# An antibody Fv against a Paenibacillus ABC transporter permease

An arginine stood out at this site, on a loop near the target's C-terminus with acidic helices on either side. The target was an ABC transporter permease from Paenibacillus, or possibly one domain of it, and the binder was an antibody Fv. Every structure and outcome here came from a model's predictions, and none from an experiment.

The target: MAERWFNEMPDTKDILLAMGQHLQLTEQQGAVVRSVFEGLGAIKDEMIVQKEEVLMALQEVRDRITLDDVEQWNLQQAVKSRSNALTKDRYKESDVSFNALVGKYRRLIWSKLKDNFSVAKYSHIRRIDYDDAVEFIKTFRPEDYL

The starting Fv: VH: DVQLQESGPSLVKPSQTLSLTCSVTGDVIDEARQSWIRKFPGNRLEYMGYVIDFGKNEYNPSLKSRISITRDTSKNQYYLDLNSVTTEDTATYYCANGILHYWGQGTLVTVSA VL: DIVLTQSPATLSVTPGNSVSLSCRASQSVYIMLHWYQQKSHESPRLLIKYSRKLESGIPSRFRGRGRGTRFRLSINSVETEDFGMYFCQQSREEPFTFGGGTKLEIK

Structure prediction before any mutation:
């Protein structure tokens, strides 16, 4: 006899099926019990899929938010800092002015940042990518790009 | 297009220095990273270190007392020297350029008495 | 040193099916993780850089995802030419390190 107030224990479906078979249910009655379990399983699977679709849609809406003004300013400061640091490490011969070399690295950082995050403007970077964008800039290595 | 070719001995005795040359041809970029990577038996890869033209040489700390990576830009070559080798240094050695876009064919170096 | 743990060590697949390979880092590498393929008797080949940027000339059936400490490489509809070793590598901090690899083999 199935006990209706058993929680969703792993054995409940197996117990119900075994009891039907052990109580000498007819083949037709056993088939009906198995069919009901299969139908309940299909409904549960459909509900899981629909829940996942709703959660994915909510995440998609949130993921469209782009950088705010403070985040944009912080990226600009990171690019300035990194381009200056790269220039200090490499500026030892006077073939190119210090400021010209800083400009070269600044443009390269912006170009590769936009390419890596697949945006036309750095302000179009999504907020969910902000931390990765900052770290990309801070650890930028010109030698990674030929 | 860049092409890399490793050269050097295929057999080295323990305690000796392993010396390899990487020859680079094609559109050579002086600013690019020049790296050495090795692959041990059993498919384990190790990034040994690199050199860049205006930057630092960086070596894996596990090798730092034994490794030297140098370059000769006039010959478009760079070199690996690994001192005091043991049988555990038996591996296929690769040179690579950039963010490992271009790799040499690899050269197997066996360390045995 | 940042340890990269790849799983599974071996993955058997029938051509035409899709697979997913895992790489887990011992600490955050942000998106500074790269994927390489190495076939028997060949040098490694860069597939994906910075977690998800497909290298030029690599088929679009390859896709990278992940950030931080968890990364995946997906191959949609595996072809016979795809069998071989796959390695992840981090460039967040020196020394740069590789994962132990995943062997993709025919079932």
């Amino acid at each position: 006899m199935a006990e209706r107030w058993f929680n969703e224990m792993p054995d409940t479906k197996d117990i119900l099926l075994a009891m039907g078979q052990h109580l000498q249910l007819t083949e037709q009655q056993g088939a009906v019990v198995r069919s009901v379990f299969e139908g309940l399983g299909a409904i549960k699977d459909e509900m899981i899929v629909q829940k996942e679709e709703v959660l994915m849609a909510l995440q998609e809406v949130r993921d469209r938010i782009t950088l705010d003004d403070v985040e944009q300013w912080n990226l600009q400061q990171a690019v300035k800092s990194r381009s200056n640091a790269l220039t200090k490490d490499r500026y030892k011969e006077s073939d190119v002015s210090f400021n010209a070399l800083v400009g070269k690295y600044r443009r390269l950082i912006w170009s590769k940042l936009k390419d890596n995050f697949s945006v036309a403007k750095y302000s179009h970077i999504r907020r969910i990518d902000y931390d990765d964008a900052v770290e990309f800039i801070k650890t930028f290595r010109p030698e990674d790009y030929l | 297009d860049v092409q890399l070719q490793e050269s050097g001995p295929s057999l080295v005795k323990p305690s000796q220095t392993l010396s390899l040359t990487c020859s680079v041809t094609g559109d050579v970029i002086d600013e690019a990273r020049q790296s050495w990577i090795r692959k041990f038996p059993g498919n384990r890869l190790e990034y040994m270190g690199y050199v860049i033209d205006f930057g630092k040489n960086e070596y894996n700390p596990s090798l730092k007392s034994r490794i030297s990576i140098t370059r000769d830009t006039s010959k478009n070559q760079y070199y690996l020297d690994l001192n005091s080798v043991t049988t555990e240094d038996t591996a296929t050695y690769y040179c690579a350029n950039g963010i490992l876009h271009y790799w040499g064919q690899g050269t197997l170096v066996t360390v045995s008495a | 040193d940042i340890v990269l743990t790849q799983s599974p060590a071996t993955l058997s697949v029938t051509p035409g099916n899709s697979v997913s390979l895992s790489c887990r880092a011992s600490q955050s590498v942000y998106i500074m993780l790269h994927w390489y393929q190495q076939k028997s008797h060949e040098s490694p080949r860069l597939l994906i850089k910075y977690s998800r940027k497909l290298e030029s000339g690599i088929p679009s059936r390859f896709r990278g995802r992940g950030r931080g400490t968890r990364f995946r490489l997906s191959i949609n509809s595996v072809e016979t030419e795809d069998f071989g070793m796959y390695f992840c590598q981090q460039s967040r901090e020196e020394p740069f390190t590789f994962g132990g690899g995943t062997k993709l083999e025919i079932k």

Binder residues are marked HC or LC, for heavy or light chain, and numbered sequentially along each. Unmarked residues belong to the target. That arginine was Arg141, and LC Ser91, LC Glu94 and LC Phe96 gathered around it. Each candidate was compared with the parent, the best design up to that point.

## Around Glu135, Arg141 and Asp144

We began with HC Ile99 to Lys and LC Tyr30 to Asn. The isoleucine had packed against Asp144, and the tyrosine against Glu135. Predicted affinity was far lower. The model could not place the antibody with confidence, so there were no new contacts to read. Both changes gave up nonpolar surface, which may have mattered even against acidic partners.

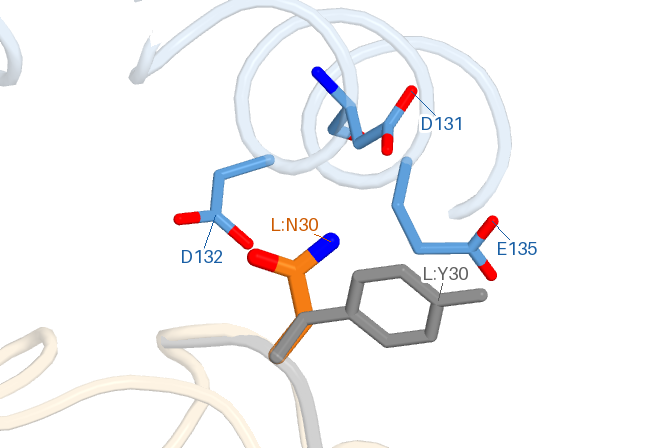
LC Tyr30 to Asn, laid onto the parent's pose near Asp131, Asp132 and Glu135, with the old side chain gray, the new one orange and target residues blue. Dashes in these pictures mark polar contacts in a single prediction; the text goes by what most predictions agree on, which may be fewer bonds.

Next, HC Ile99 to Ala was paired with LC Phe96 to Met, at positions that had rested on Asp144 and Arg141 respectively. This candidate was far less likely to bind, by the model, and also lacked a reliable pose. Alanine may have left a gap, and methionine offered no flat ring to lay against the arginine.

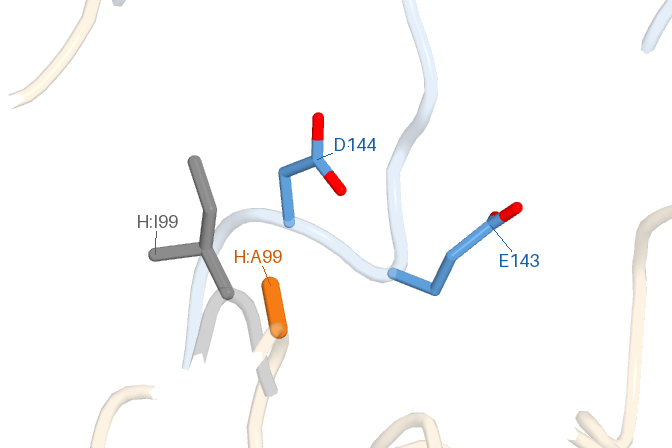
HC Ile99 to Ala, laid onto the parent's pose near Glu143 and Asp144.

LC Tyr30 to Ile then altered the contact with Glu135, while LC Glu94 to Gln altered the residue salt-bridged to Arg141. By the score, the pair was greatly inferior. Again no trustworthy pose emerged. Losing the ring, the charge or both could have been responsible, and the starting design remained the parent.

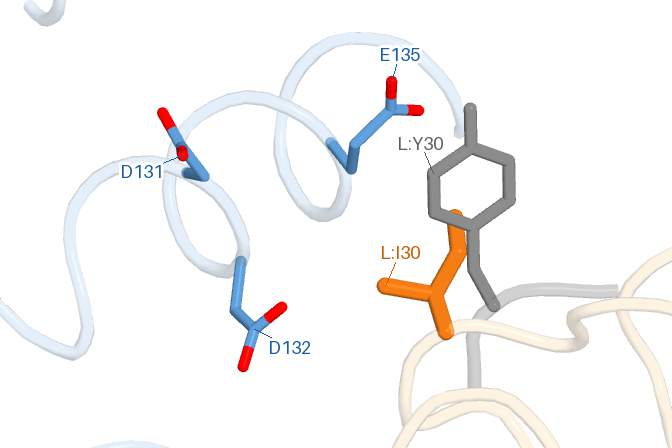
LC Tyr30 to Ile, with Asp131, Asp132 and Glu135.

## The heavy-chain rim and CDR-L1

HC Asp53 to Tyr came with HC His101 to Lys. The aspartate had no stable target contact, and the histidine only grazed Asp144. Predicted affinity rose, and this became the parent. Neither new residue held a steady contact, though HC Phe54 gained packing on Glu93 and HC Arg33 lost its salt bridge to Glu143. Those contacts did not explain the gain. Perhaps a more positive antibody suited the acidic site.

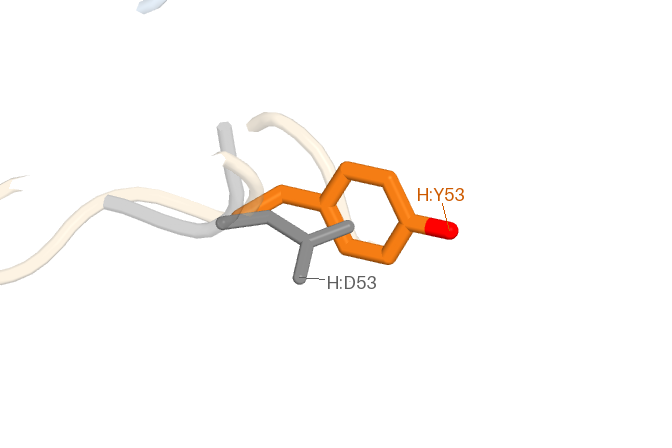
HC Asp53 to Tyr, with no target residue near enough to be drawn.

On that background we had HC Gly98 to Pro and LC Tyr30 to Leu. The glycine had brushed Glu143 and Asp144, while the tyrosine lay across Asp131, Asp132 and Glu135. These changes were expected to reduce affinity sharply. Proline made no lasting contact, and leucine reached only Glu135. LC Ile31 lost Phe117, and LC Met32 lost Glu135 and Phe136. Either leucine's narrower reach or proline's rigid backbone might have unseated CDR-L1.

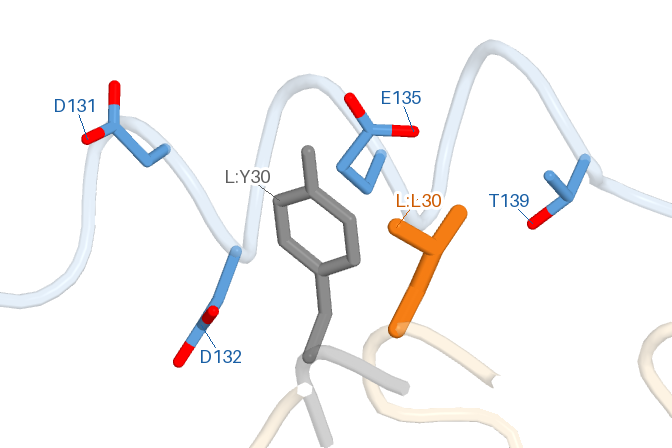
LC Tyr30 to Leu, with Asp131, Asp132, Glu135 and Thr139.

HC Ile29 to Ser and LC Met32 to Phe followed. The isoleucine had touched Leu146, and the methionine Glu135 and Phe136. This candidate was superior by the score, and both changes were carried forward. Both positions kept their partners. HC Glu31 gained packing and a hydrogen bond with Tyr105, and HC Arg33 recovered its bridge to Glu143, although LC Arg92 lost packing on Glu135. A ring plausibly suited Phe136, and the smaller serine may have let CDR-H1 settle, but the credit could not be divided.

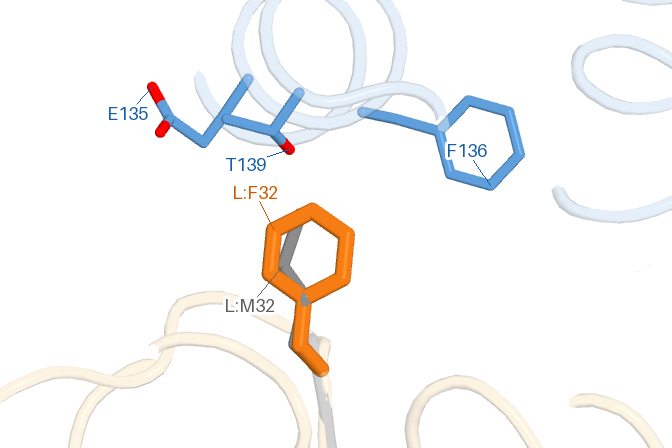
LC Met32 to Phe, with the earlier binder laid onto the new pose beside Glu135, Phe136 and Thr139.

Then came the neighbors LC Ile31 to Tyr and LC Phe32 to Leu. The first had packed on Phe117 and Asp132, the second on Glu135 and Phe136. The model rated binding much less likely. Tyrosine met Asn116 and Phe136 instead, leucine held no steady contact, and LC Tyr50 lost Phe136 and its hydrogen bond to Asp144. The bulky tyrosine seemed to have intruded on its neighbors' space.

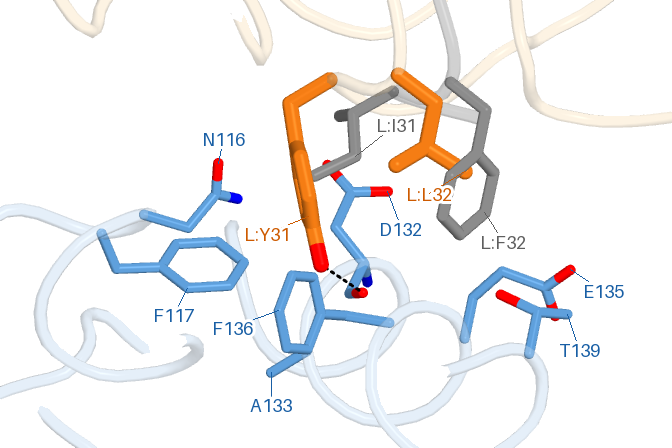
LC Ile31 to Tyr and LC Phe32 to Leu, with Asn116, Phe117, Asp132, Glu135 and Phe136.

## The Arg90 patch and CDR-L3

HC Ala32 to Ser was combined with HC Lys56 to Arg. The alanine had lightly touched Glu143 and Leu146, and the lysine had no regular partner. Predicted affinity was essentially unchanged, so the parent stayed. Serine kept the light contacts. Arginine formed salt bridges with Asp89 and Glu93, but sat close to the like-charged Arg90. That repulsion, and the loss of contacts such as LC Glu94 with Arg141, may have canceled the gain.

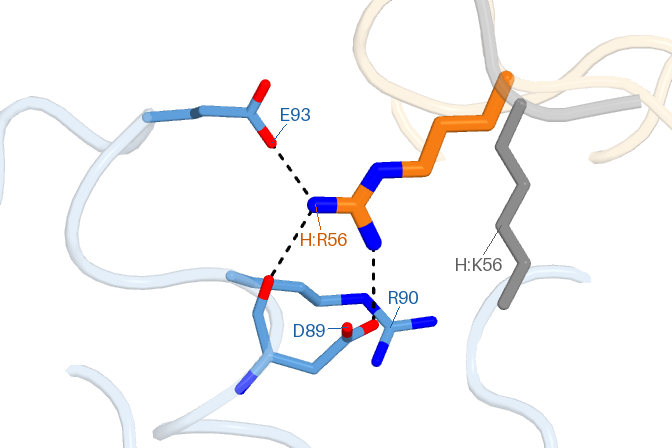
HC Lys56 to Arg, with Asp89, Arg90 and Glu93.

In HC Phe54 to Tyr and LC Ser91 to Thr, the old ring had packed on Arg90 and Glu93, and the serine's backbone had hydrogen-bonded to Arg141. The score put this candidate about level with the parent. Both new residues kept those interactions, as their similar chemistry would suggest, although salt bridges to Glu143 and Arg141 lapsed elsewhere.

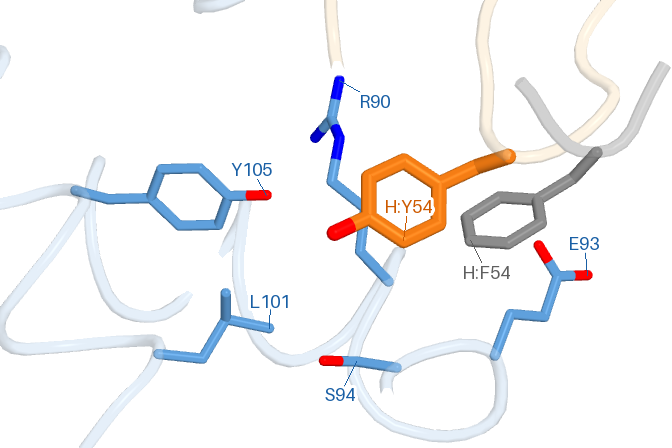
HC Phe54 to Tyr, with Arg90, Glu93, Ser94, Leu101 and Tyr105.

LC Tyr30 to Arg and LC Phe96 to Gln replaced the rings lying on Glu135 and Arg141. Predicted affinity was lower. Arginine packed on Glu135 without forming a salt bridge, and glutamine scarcely reached Arg141. The opposite charge apparently brought little, and the ring against Arg141 may have been missed.

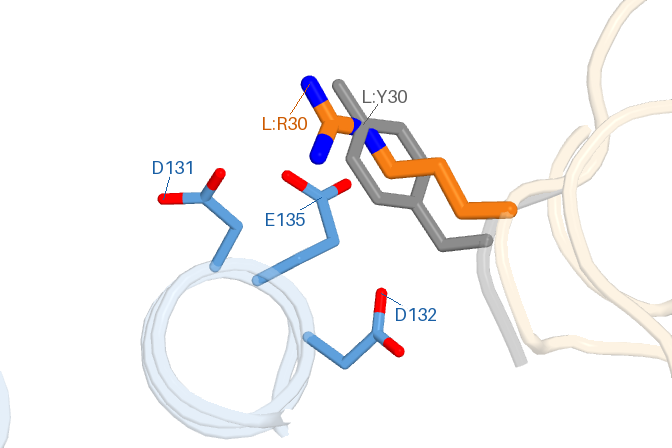
LC Tyr30 to Arg, with Asp131, Asp132 and Glu135.

HC Ala32 to Pro, at the light contact with Glu143 and Leu146, accompanied LC Ser91 to Trp, at the backbone bond to Arg141. Binding was about as likely as before, by the model. Proline packed on Leu146. Tryptophan kept the backbone bond and added packing and a hydrogen bond with Asp144. But HC Ser29 lost Leu146, and HC Glu31 lost its bonds to Lys104 and Tyr105, so gains on one side were probably paid for on the other.

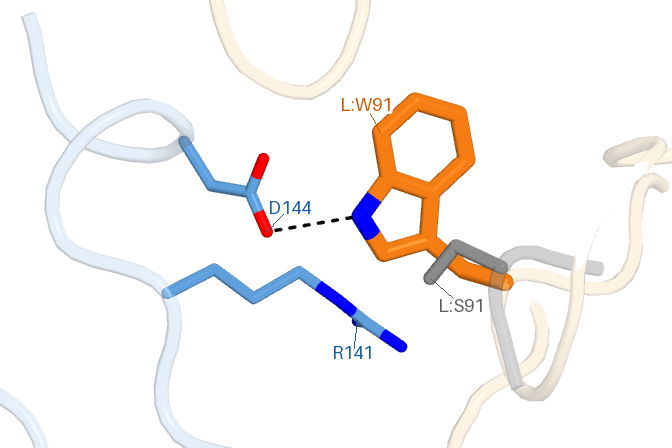
LC Ser91 to Trp, with Arg141 and Asp144.

## Beside Leu146

HC Ala32 to Val varied that same alanine near Glu143 and Leu146, and LC Tyr30 to His varied the ring on Glu135. No real change in affinity was expected. Valine packed on Leu146 and histidine on Glu135, while salt bridges to Asp115 and Arg141 dropped out. Histidine was the only replacement for LC Tyr30 seen without a fall, suggesting that a flat ring suited the position.

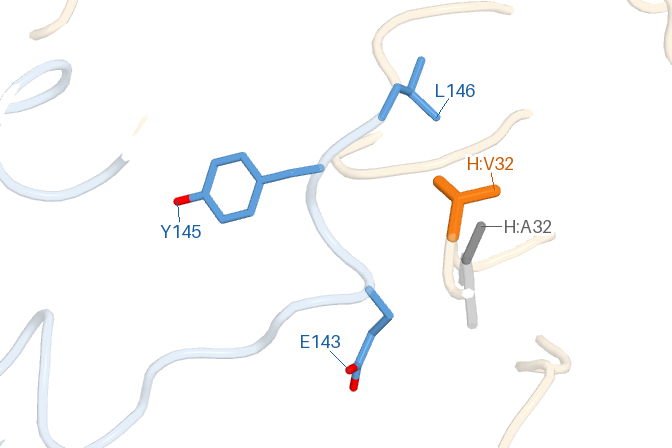
HC Ala32 to Val, with Glu143, Tyr145 and Leu146.

HC Ala32 to Ser returned, now with HC Phe54 to Gly. The alanine had skimmed Glu143 and Leu146, and the ring had covered Arg90 and Glu93. The candidate was comparable by the score. Serine hydrogen-bonded to the backbone of Leu146, glycine hardly met Glu93, and HC Lys56 found Asp89. The ring appeared dispensable, at least with these compensations.

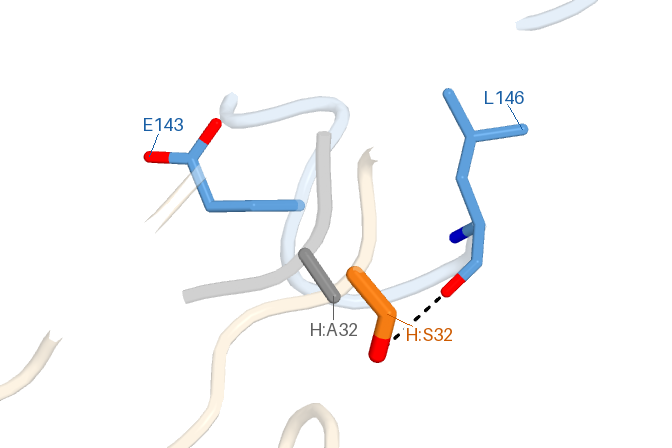
HC Ala32 to Ser, with Glu143 and Leu146.

Next were HC Ile52 to Leu, which had packed on Glu143, and HC Gly98 to Ser, which had brushed Glu143 and Asp144. Predicted affinity again held about steady, and the parent was retained. Leucine preserved the packing, and serine hydrogen-bonded to the backbone of Leu146. There seemed to be room for a small polar group, though it brought no net gain.

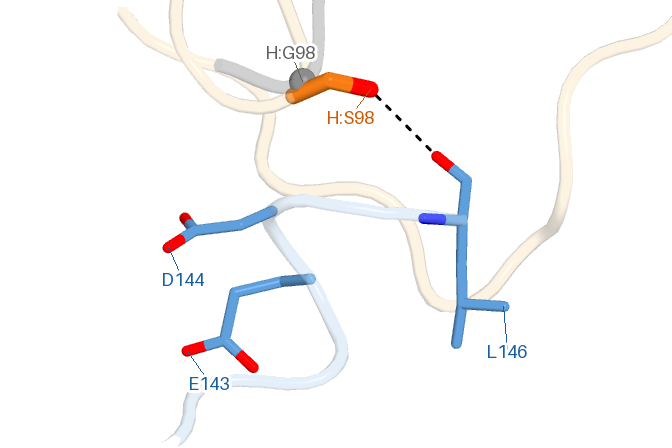
HC Gly98 to Ser, with Glu143, Asp144 and Leu146.

## The light chain from Asp115 to Phe136

HC Phe54 to Ser was paired with LC Arg52 to Leu. The ring had lain on Arg90 and Glu93, while the arginine had bridged to Asp129 near the like-charged Arg126. This candidate was far inferior by the score. Serine only grazed Glu93, and leucine had no stable partner. Since glycine had been tolerated at HC position 54, the lost arginine was the likelier cause, even though LC Arg67 picked up a bridge to Asp129.

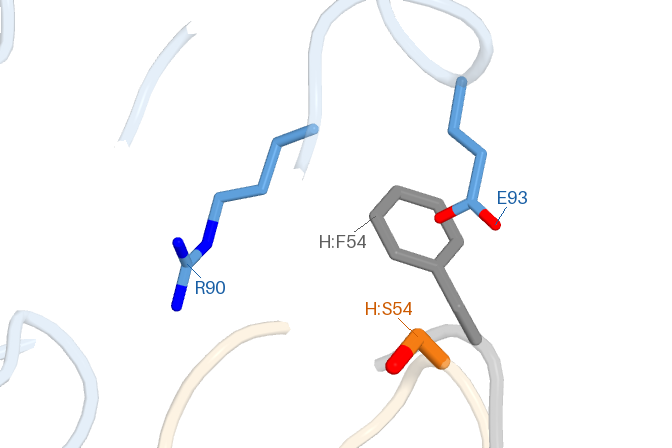
HC Phe54 to Ser, with Arg90 and Glu93.

HC Ile99 to Leu came with LC Ile31 to Pro. In this parent the former only just touched Asp144, while the latter packed on Phe117 and Asp132. A large reduction in affinity was expected. Leucine kept the faint contact, but proline lost both partners and merely skimmed Glu135. LC Phe32 slid from Glu135 and Phe136 to Thr139, and LC Tyr30 from Glu135 to Asp132. Proline had probably distorted CDR-L1, though the leucine could not be cleared.

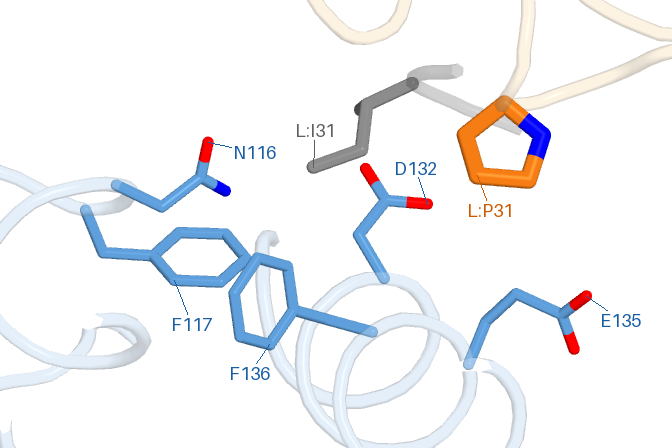
LC Ile31 to Pro, with Asn116, Phe117, Asp132, Glu135 and Phe136.

HC Ile52 to Gln altered the packing on Glu143, and LC Lys53 to His altered a residue that had held Asp115 by packing, a salt bridge and a hydrogen bond to its backbone. By the model, binding became far less likely. Glutamine made only glancing contact with Arg90 and Glu143. Histidine, shorter and mostly uncharged, kept just the packing on Asp115. Either loss could have contributed.

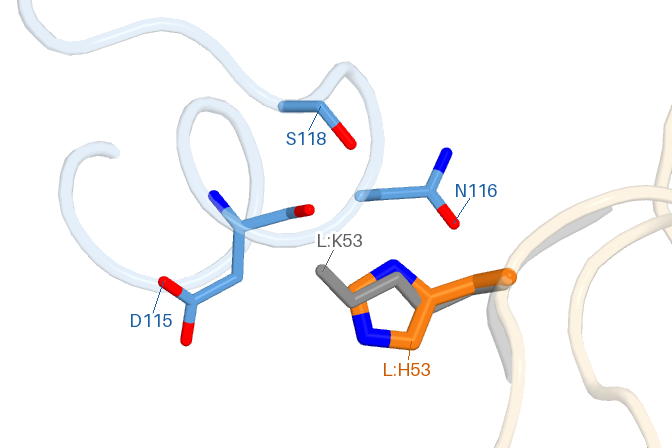
LC Lys53 to His, with Asp115, Asn116 and Ser118.

## The whole interface

The best design overall carried HC Ile29 to Ser, HC Asp53 to Tyr, HC His101 to Lys and LC Met32 to Phe. Its predicted affinity was higher than the starting design's, and its interface was modelled with moderate confidence.

Its sequence: VH: DVQLQESGPSLVKPSQTLSLTCSVTGDVSDEARQSWIRKFPGNRLEYMGYVIYFGKNEYNPSLKSRISITRDTSKNQYYLDLNSVTTEDTATYYCANGILKYWGQGTLVTVSA VL: DIVLTQSPATLSVTPGNSVSLSCRASQSVYIFLHWYQQKSHESPRLLIKYSRKLESGIPSRFRGRGRGTRFRLSINSVETEDFGMYFCQQSREEPFTFGGGTKLEIK

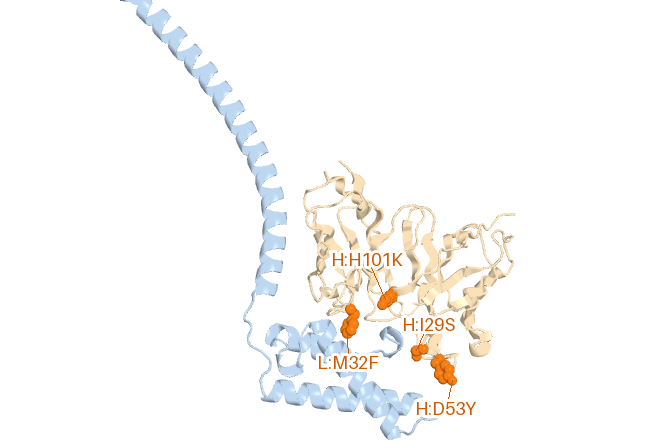
The final complex, with the target pale blue, the binder pale orange and the side chains that differ from the start as orange spheres.

Because changes came in pairs, every lesson about a single position remained an inference. The predictions favored a light chain that packed closely on the target, with a ring at LC position 30 against Glu135, LC Ile31 against Phe117, and LC Phe32 and LC Tyr50 against Phe136. Around that patch they favored long, positive side chains, with LC Arg52 facing Asp129 and LC Lys53 facing Asp115. At Arg141 they favored the ring of LC Phe96, whereas the bridge from LC Glu94 could lapse at little predicted cost.

On the heavy chain, they favored a branched, nonpolar residue at position 52 against Glu143, and keeping HC Ile99 beside Asp144. HC positions 32 and 54 and LC position 91 accepted varied side chains, though extra contacts there did not raise predicted affinity. What the predictions argued against was proline or a bulky ring at LC position 31, removing the rings that lay on Glu135, Phe136 and Arg141, and stripping positive charge from CDR-L2.